User: The target is acyl carrier protein (ACP) from Coprothermobacter.

Target sequence: MMEMVKSLLEENGYPTEGLTEETSFESLGVDSLGLVDLTLSLEQKGYTIPEEKLSEIKTVGDLLRVLGGNA

Starting nanobody: QVQLVESGGGLVQAGGSLRLSCAASERLSSIAEMGWFRQAPGKEREFVAAIDIFFGRTDYADSVKGRFTISRDNNKNTISLQMNSLKPEDTAVYYCAAIPIREVRRGGRGYHHWGQGTQVTVSS

Predicted starting complex, target first:
């Protein structure tokens, strides 16, 4: 999952050096529009993030937990 | 369709304050970004302030930095614009605008959802 999230960020033009579960999306330059774009990229990979969970996703770890819950 | 209704405009003396509010017809959690724009007579509509709904990050036009503050209230489905140290050049119709999540998912990035506007007049 972490490797997929790194690829996702890189495909959308965000830095991934030193990425950990504690890394915030805001620190990577991801804003609300950017987070929605990341979910579109995830849908293309077969992962659906419920819209109501978007506001709960602040860190890479938050995203991983939501993705693990969908597994 | 999200509907936006501005309120709080009026006439105020230079140096005074006003607080604008914008009510959204849906929860803010379904909106990615909201902002305020303004248009004075004979001028183009210009950006004033924006707030990123998920992360709360704000952005301001240089002409209003330090005087205006955008904020959100998720419980009331509103954003606000606190305007302090008002100047006659702040006189304009102020518009609330939004980018719903569904518009971002369709590839939209521009503001296509606008309120009717509220007049702010700052007398010298």
């Amino acid at each position: 999952m972490m490797e997929m999230v790194k690829s996702l960020l890189e495909e959308n033009g965000y830095p991934t050096e030193g990425l950990t579960e504690e890394t915030s999306f805001e620190s990577l330059g991801v804003d609300s529009l950017g987070l929605v774009d990341l979910t579109l990229s995830l849908e293309q990979k077969g992962y659906t993030i419920p819209e109501e969970k978007l506001s709960e996703i602040k860190t890479v770890g938050d995203l991983l937990r939501v993705l693990g819950g969908n597994a | 369709q999200v509907q936006l209704v501005e309120s709080g405009g009026g006439l105020v003396q230079a140096g005074g304050s006003l607080r604008l509010s914008c009510a959204a017809s849906e929860r803010l959690s379904s909106i990615a970004e909201m902002g305020w724009f303004r248009q004075a007579p004979g001028k183009e509509r210009e950006f004033v302030a924006a707030i990123d709904i998920f992360f709360g990050r704000t952005d301001y036009a240089d002409s209003v930095k330090g005087r205006f503050t955008i904020s959100r209230d998720n419980n009331k489905n509103t954003i606000s614009l606190q305007m302090n140290s008002l100047k006659p050049e702040d006189t304009a119709v102020y518009y609330c605008a939004a980018i719903p999540i569904r518009e971002v998912r369709r590839g939209g990035r521009g503001y296509h959802h606008w309120g009717q506007g509220t007049q702010v007049t700052v007398s010298s």

Model: Every structure and binding outcome here is a prediction from a modeled interface, not a measurement.

User: Numbering sequentially along each chain, what does E to L at position 33 of the binder do? This CDR1 glutamate only grazes the target's L33.

Model: Predicted affinity is essentially unchanged. The leucine finds no lasting contact, and binder A32 stops resting against target S32. A hydrophobic side chain alone seems to offer little here, and the starting design remains the parent.

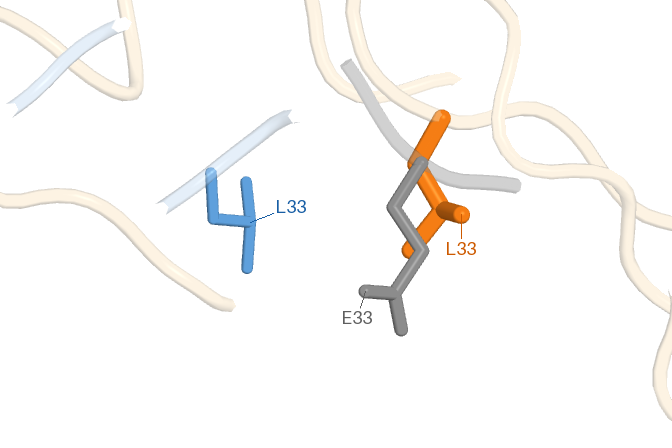
E to L at position 33 beside target L33, with the old side chain gray, the new one orange and target residues blue. Throughout, dashed lines are the polar contacts of just the one model drawn; the text counts only contacts that most of the models share.

User: What about F to I at position 55, in CDR2? The phenylalanine lies against target F25, E26, V30, D31, S32 and K58.

Model: The mutant is a poorer predicted binder. Isoleucine keeps E26 and D31 and makes a backbone hydrogen bond to S32, but loses F25, V30 and K58. Nearby contacts shift too, with binder D52 losing a hydrogen bond to S32. The smaller side chain probably cannot cover the same surface as the ring.

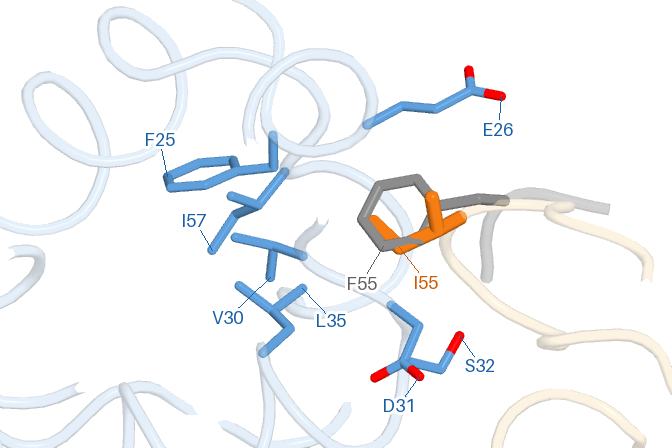
F to I at position 55, with target F25, E26, V30, D31 and S32.

User: Its neighbor F54 touches target S32, L35, L54 and S55, and makes backbone hydrogen bonds to S32 and K58. How does F to K at position 54 fare?

Model: Predicted affinity decreases sharply. The mutant cannot be placed reliably on the target, so there are no new contacts to interpret. A charged, flexible lysine is plausibly a bad match for a site lined partly by leucines.

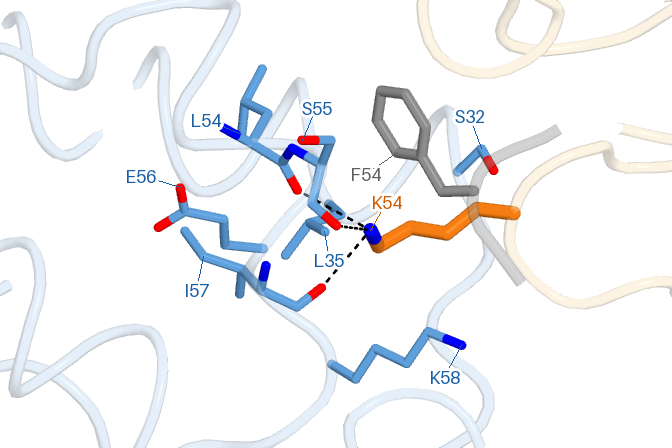
F to K at position 54, with target S32, L35, L54, S55 and K58.

User: And F to L at position 55, replacing the ring that spans target F25, V30 and their neighbors?

Model: This is a poorer predicted binder than the parent. Leucine reaches only D31 and K58. Binder R57 picks up target E26, while binder F54 loses target L35. Hydrophobicity apparently does not substitute for a broad, flat ring.

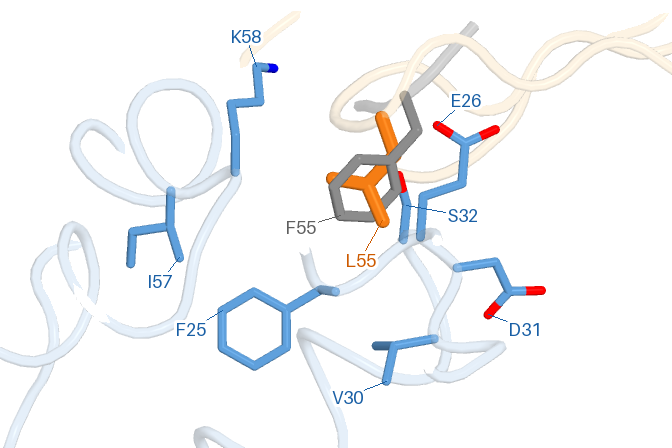
F to L at position 55, with target F25, E26, V30, D31 and K58.

User: In CDR3, I101 sits against target V36, E51 and L54. What follows from I to T at position 101?

Model: Predicted affinity holds about steady. Threonine keeps V36, gives up L54 and hydrogen-bonds to E51, while binder R105 gains contact with V36. The polar bond may offset the lost hydrophobic contact. The parent stays the same.

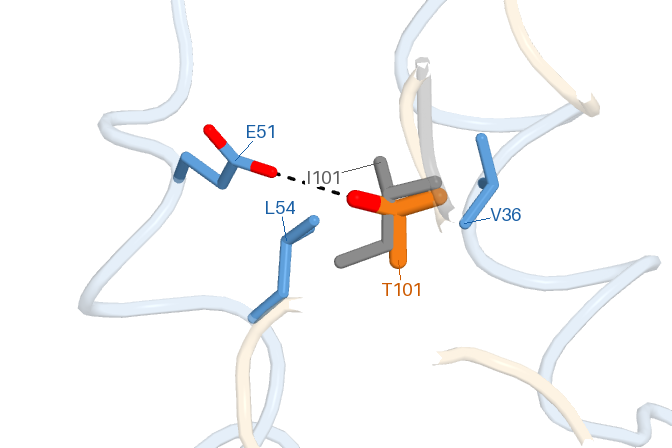
I to T at position 101, with target V36, E51 and L54.

User: What does F to V at position 55 do, where the ring meets the target's F25 to S32 stretch and K58?

Model: It decreases predicted affinity, and no dependable binding arrangement emerges. That leaves the cause uncertain, though valine, like isoleucine and leucine, is probably too small to stand in for the ring.

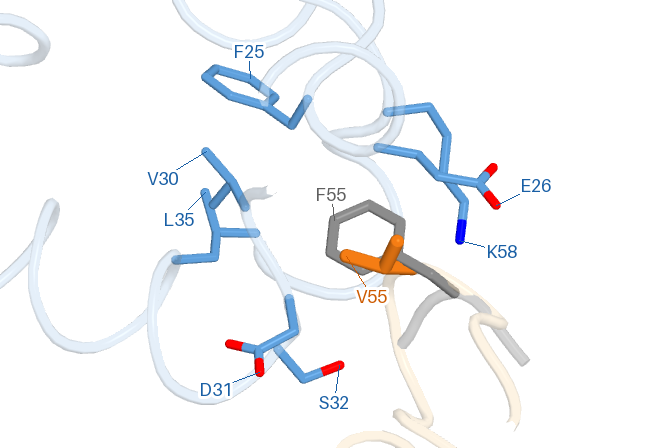
F to V at position 55, with target F25, E26, V30, D31 and S32.

User: Binder R105, in CDR3, leans on target L40 and forms a salt bridge with E43. How about R to L at position 105?

Model: The result is a poorer predicted binder. Leucine keeps L40 and adds V36 and E51, but cannot form the salt bridge. That charge pair seems to be worth more than the added packing.

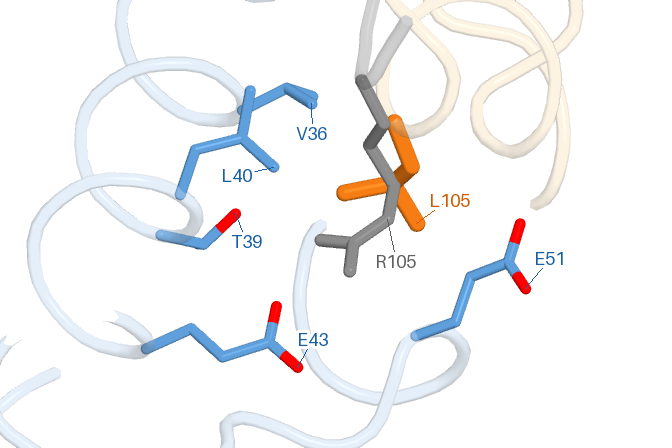
R to L at position 105, with target V36, L40, E43 and E51.

User: What happens with I to L at position 101, where isoleucine contacts target V36, E51 and L54?

Model: Predicted affinity decreases, and the modeled complex is too uncertain to give contacts. Leucine is the same size as isoleucine but branches farther from the backbone. Since threonine shares isoleucine's early branch and is tolerated, shape may be what matters.

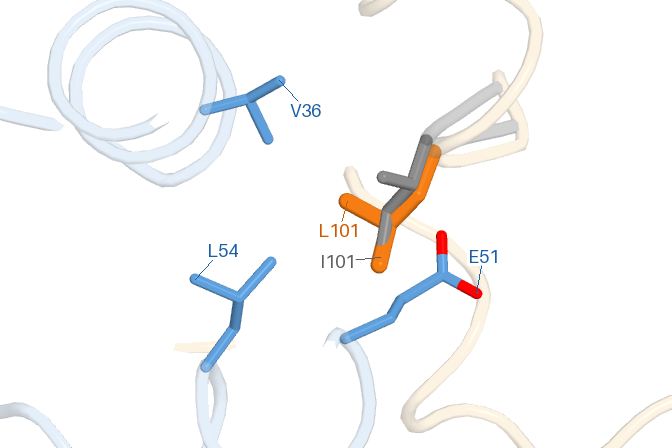
I to L at position 101, with target V36, E51 and L54.

User: Next is E to R at position 33, replacing the glutamate that brushes target L33. What comes of it?

Model: Predicted affinity increases, and this mutant becomes the parent. Arginine settles against target L33, probably using the long hydrocarbon part of its side chain. Its positive charge may also suit an acidic surface that includes D31 and D37, although it forms no salt bridge in the model.

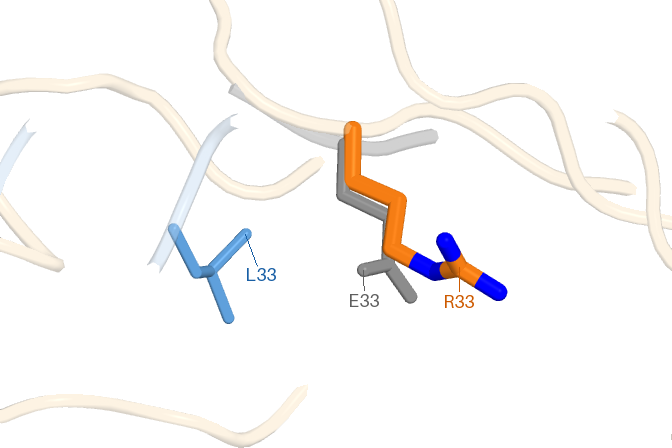
E to R at position 33, with target L33.

User: In this parent, I101 touches target V36 and E51. What does I to V at position 101 do?

Model: It gives a better predicted binder, so V101 joins R33 in the parent. Valine touches the same V36 and E51, so the contacts do not explain the gain. One possibility is that it fits a tight space more easily while keeping the branch next to the backbone.

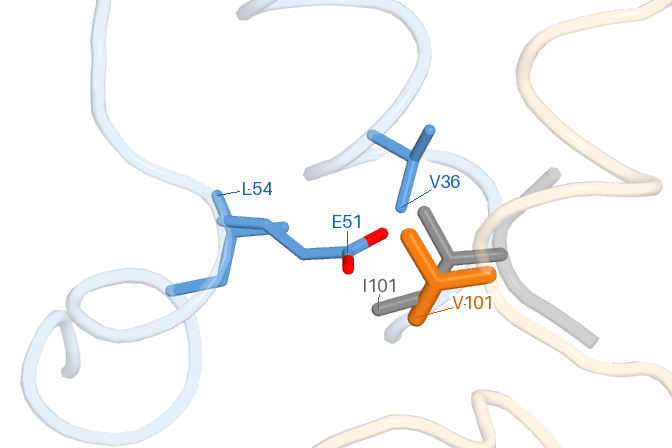
I to V at position 101, with target V36, E51 and L54.

User: Binder F55 now contacts target F25, E26, D31, S32, L35 and K58. What about F to S at position 55?

Model: The mutant is a far poorer predicted binder. Serine only skims E26 and S32. Although binder F54 picks up target L35, binder R33 loses target L33 and binder V101 loses target V36. Those losses in other loops suggest that the ring helps seat the whole nanobody.

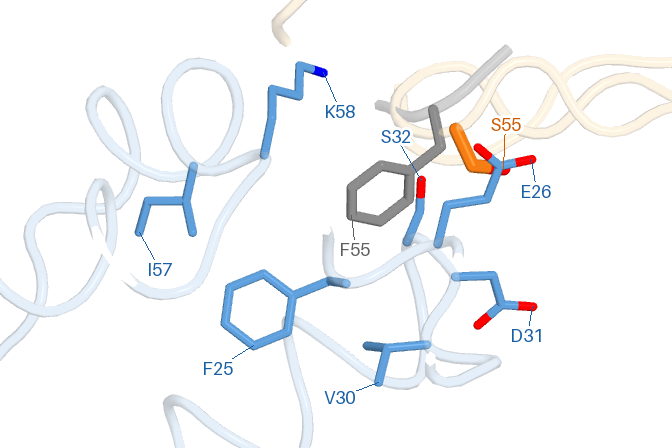
F to S at position 55, with target F25, E26, D31, S32 and K58.

User: Binder R57, in CDR2, makes only glancing contact with target E26. How does R to G at position 57 compare?

Model: There is no appreciable change in predicted affinity, and the parent is kept. Glycine also sits at the fringe of E26. The arginine evidently contributes little, despite being near an opposite charge.

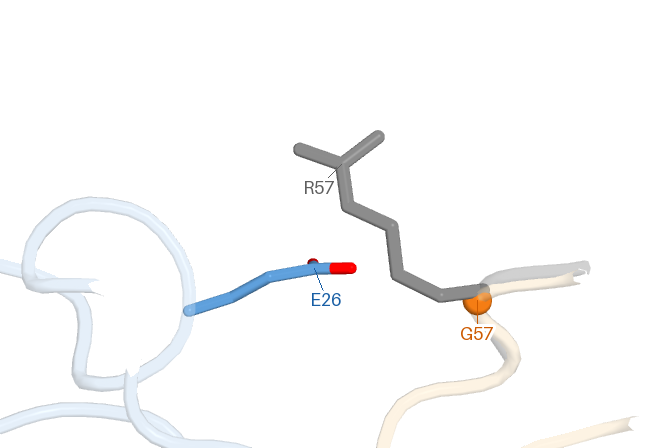
R to G at position 57, with target E26.

User: In CDR1, S29 lightly brushes target S55. What is the effect of S to F at position 29?

Model: The mutant is about level with the parent as a predicted binder and is not carried forward. The ring rests on target E52, but an acidic side chain at the rim probably offers little hydrophobic surface to bury.

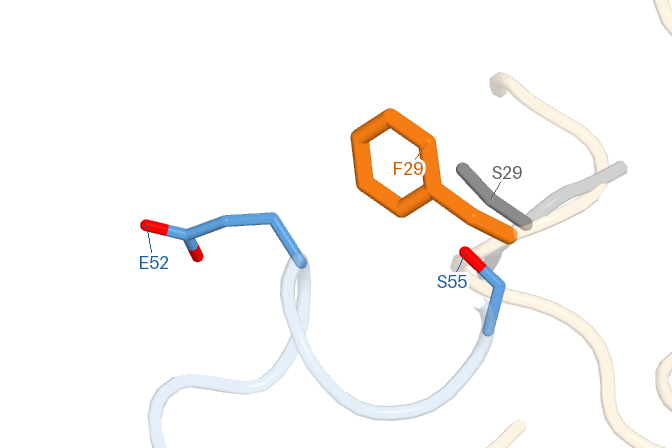
S to F at position 29, with target E52 and S55.

User: And V to Y at position 101, where valine meets target V36 and E51?

Model: A large decrease in predicted affinity follows. Tyrosine keeps V36, loses E51 and reaches target S32, hydrogen-bonding to it. Meanwhile, binder A32 loses its backbone hydrogen bond to S32, and binder F54 loses both its packing against S32 and its backbone bond to K58. The bulky ring likely crowds the center of the interface.

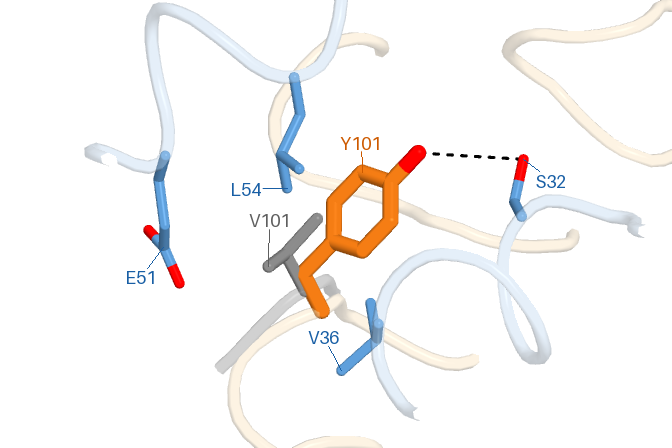
V to Y at position 101, with target S32, V36, E51 and L54.

User: What about R to M at position 105, replacing the arginine that touches target L40 and pairs with E43?

Model: Predicted affinity decreases. Methionine lies against V36 and L40, and binder F54 gains target L35, but the salt bridge is gone. Leucine and methionine both keep L40 and both fall short, which points to the charge as the missing feature.

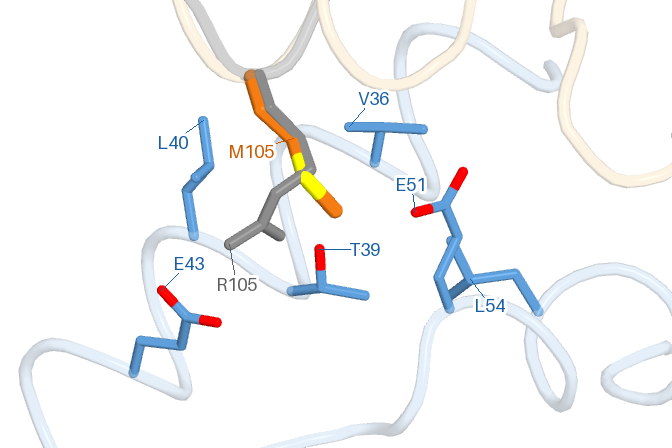
R to M at position 105, with target V36, L40 and E43.

User: Binder R33 rests against target L33. What does R to E at position 33 do in the current parent?

Model: Restoring the original residue makes a poorer predicted binder. Glutamate again makes only faint contact with L33. Arginine is therefore favored with either isoleucine or valine at binder position 101, probably for its reach, its charge or both.

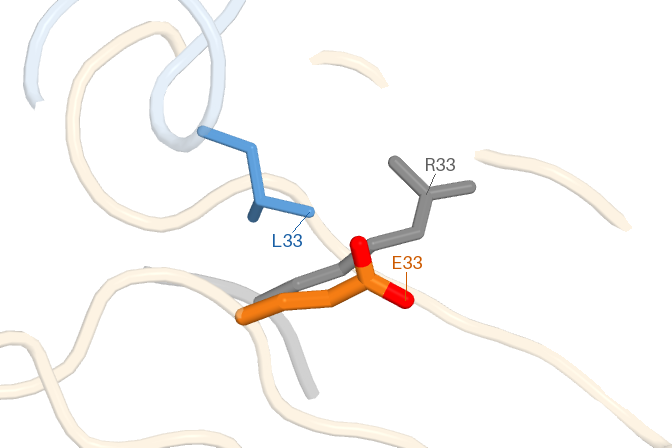
R to E at position 33, with target L33.

User: How does S to G at position 29 turn out, given the serine's light touch on target S55?

Model: Predicted affinity stays about the same, as does the parent. Glycine has no persistent target contact. With serine, phenylalanine and glycine all comparable, this position seems to matter little.

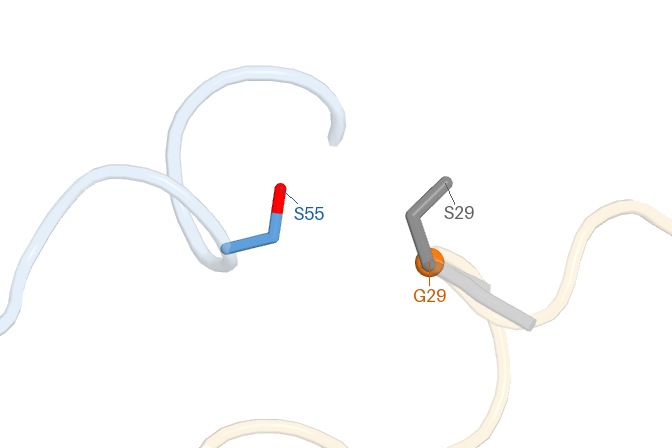
S to G at position 29, with target S55.

User: Binder R102, in CDR3, just grazes target E51. What about R to H at position 102?

Model: The mutant is neither a better nor a poorer predicted binder, so the parent stands. Histidine grazes E51 in the same way. The arginine has no salt bridge to lose, which may explain why it is replaceable here but not at position 105.

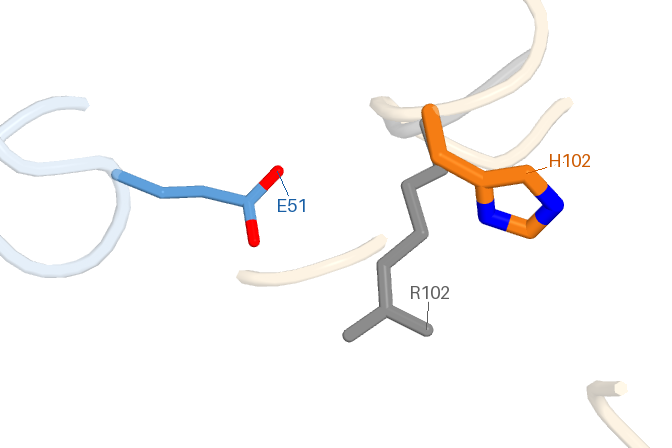
R to H at position 102, with target E51.

User: Binder F54 touches target S32, L54 and S55, with backbone hydrogen bonds to S32 and K58. What does F to Y at position 54 do?

Model: It leaves predicted affinity roughly where it is, and the parent keeps F54. Tyrosine preserves all those contacts, though binder A32 loses its backbone hydrogen bond to target S32. Unlike lysine, tyrosine retains the aromatic ring, which appears to be what this site needs.

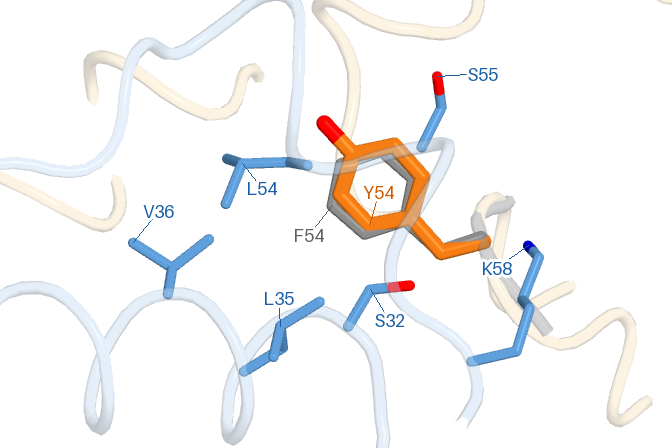
F to Y at position 54, with target S32, L54, S55 and K58.

User: Which design is best overall?

Model: It is the parent carrying E to R at position 33 and I to V at position 101. It is a far better predicted binder than the starting nanobody, though its modeled interface is only moderately confident.

Final sequence: QVQLVESGGGLVQAGGSLRLSCAASERLSSIARMGWFRQAPGKEREFVAAIDIFFGRTDYADSVKGRFTISRDNNKNTISLQMNSLKPEDTAVYYCAAIPVREVRRGGRGYHHWGQGTQVTVSS

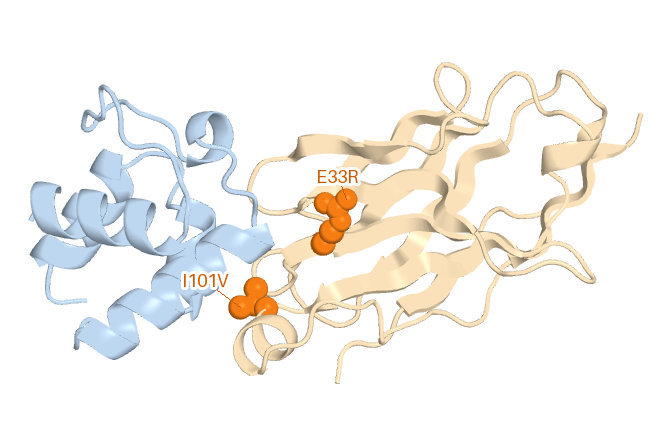
The whole final complex, with the target pale blue, the binder pale orange and the side chains that differ from the start as orange spheres.

User: What does this target want from a binder?

Model: The predictions favor two aromatic residues in CDR2. Binder position 54 takes phenylalanine or tyrosine against target S32, L54 and S55. Position 55 does best with phenylalanine, spread across target F25, E26, D31, S32, L35 and K58.

At binder position 101, they favor a small side chain branched next to the backbone, ideally valine, against target V36 and E51. Arginine is preferred at position 33, against target L33, and at position 105, where it pairs with target E43.

The model also has binder A32 and D52 hydrogen-bonding to target S32, binder V104 against target L33 and V36, and binder R109 paired with target D37. No mutant changes these residues, so their importance is untested. Binder positions 29, 57 and 102 tolerate the mutations tried.

For predicted affinity, the changes to avoid in the binder are lysine at 54, smaller nonaromatic residues at 55, leucine or tyrosine at 101, a return to glutamate at 33, and trading the salt bridge at 105 for hydrophobic contact.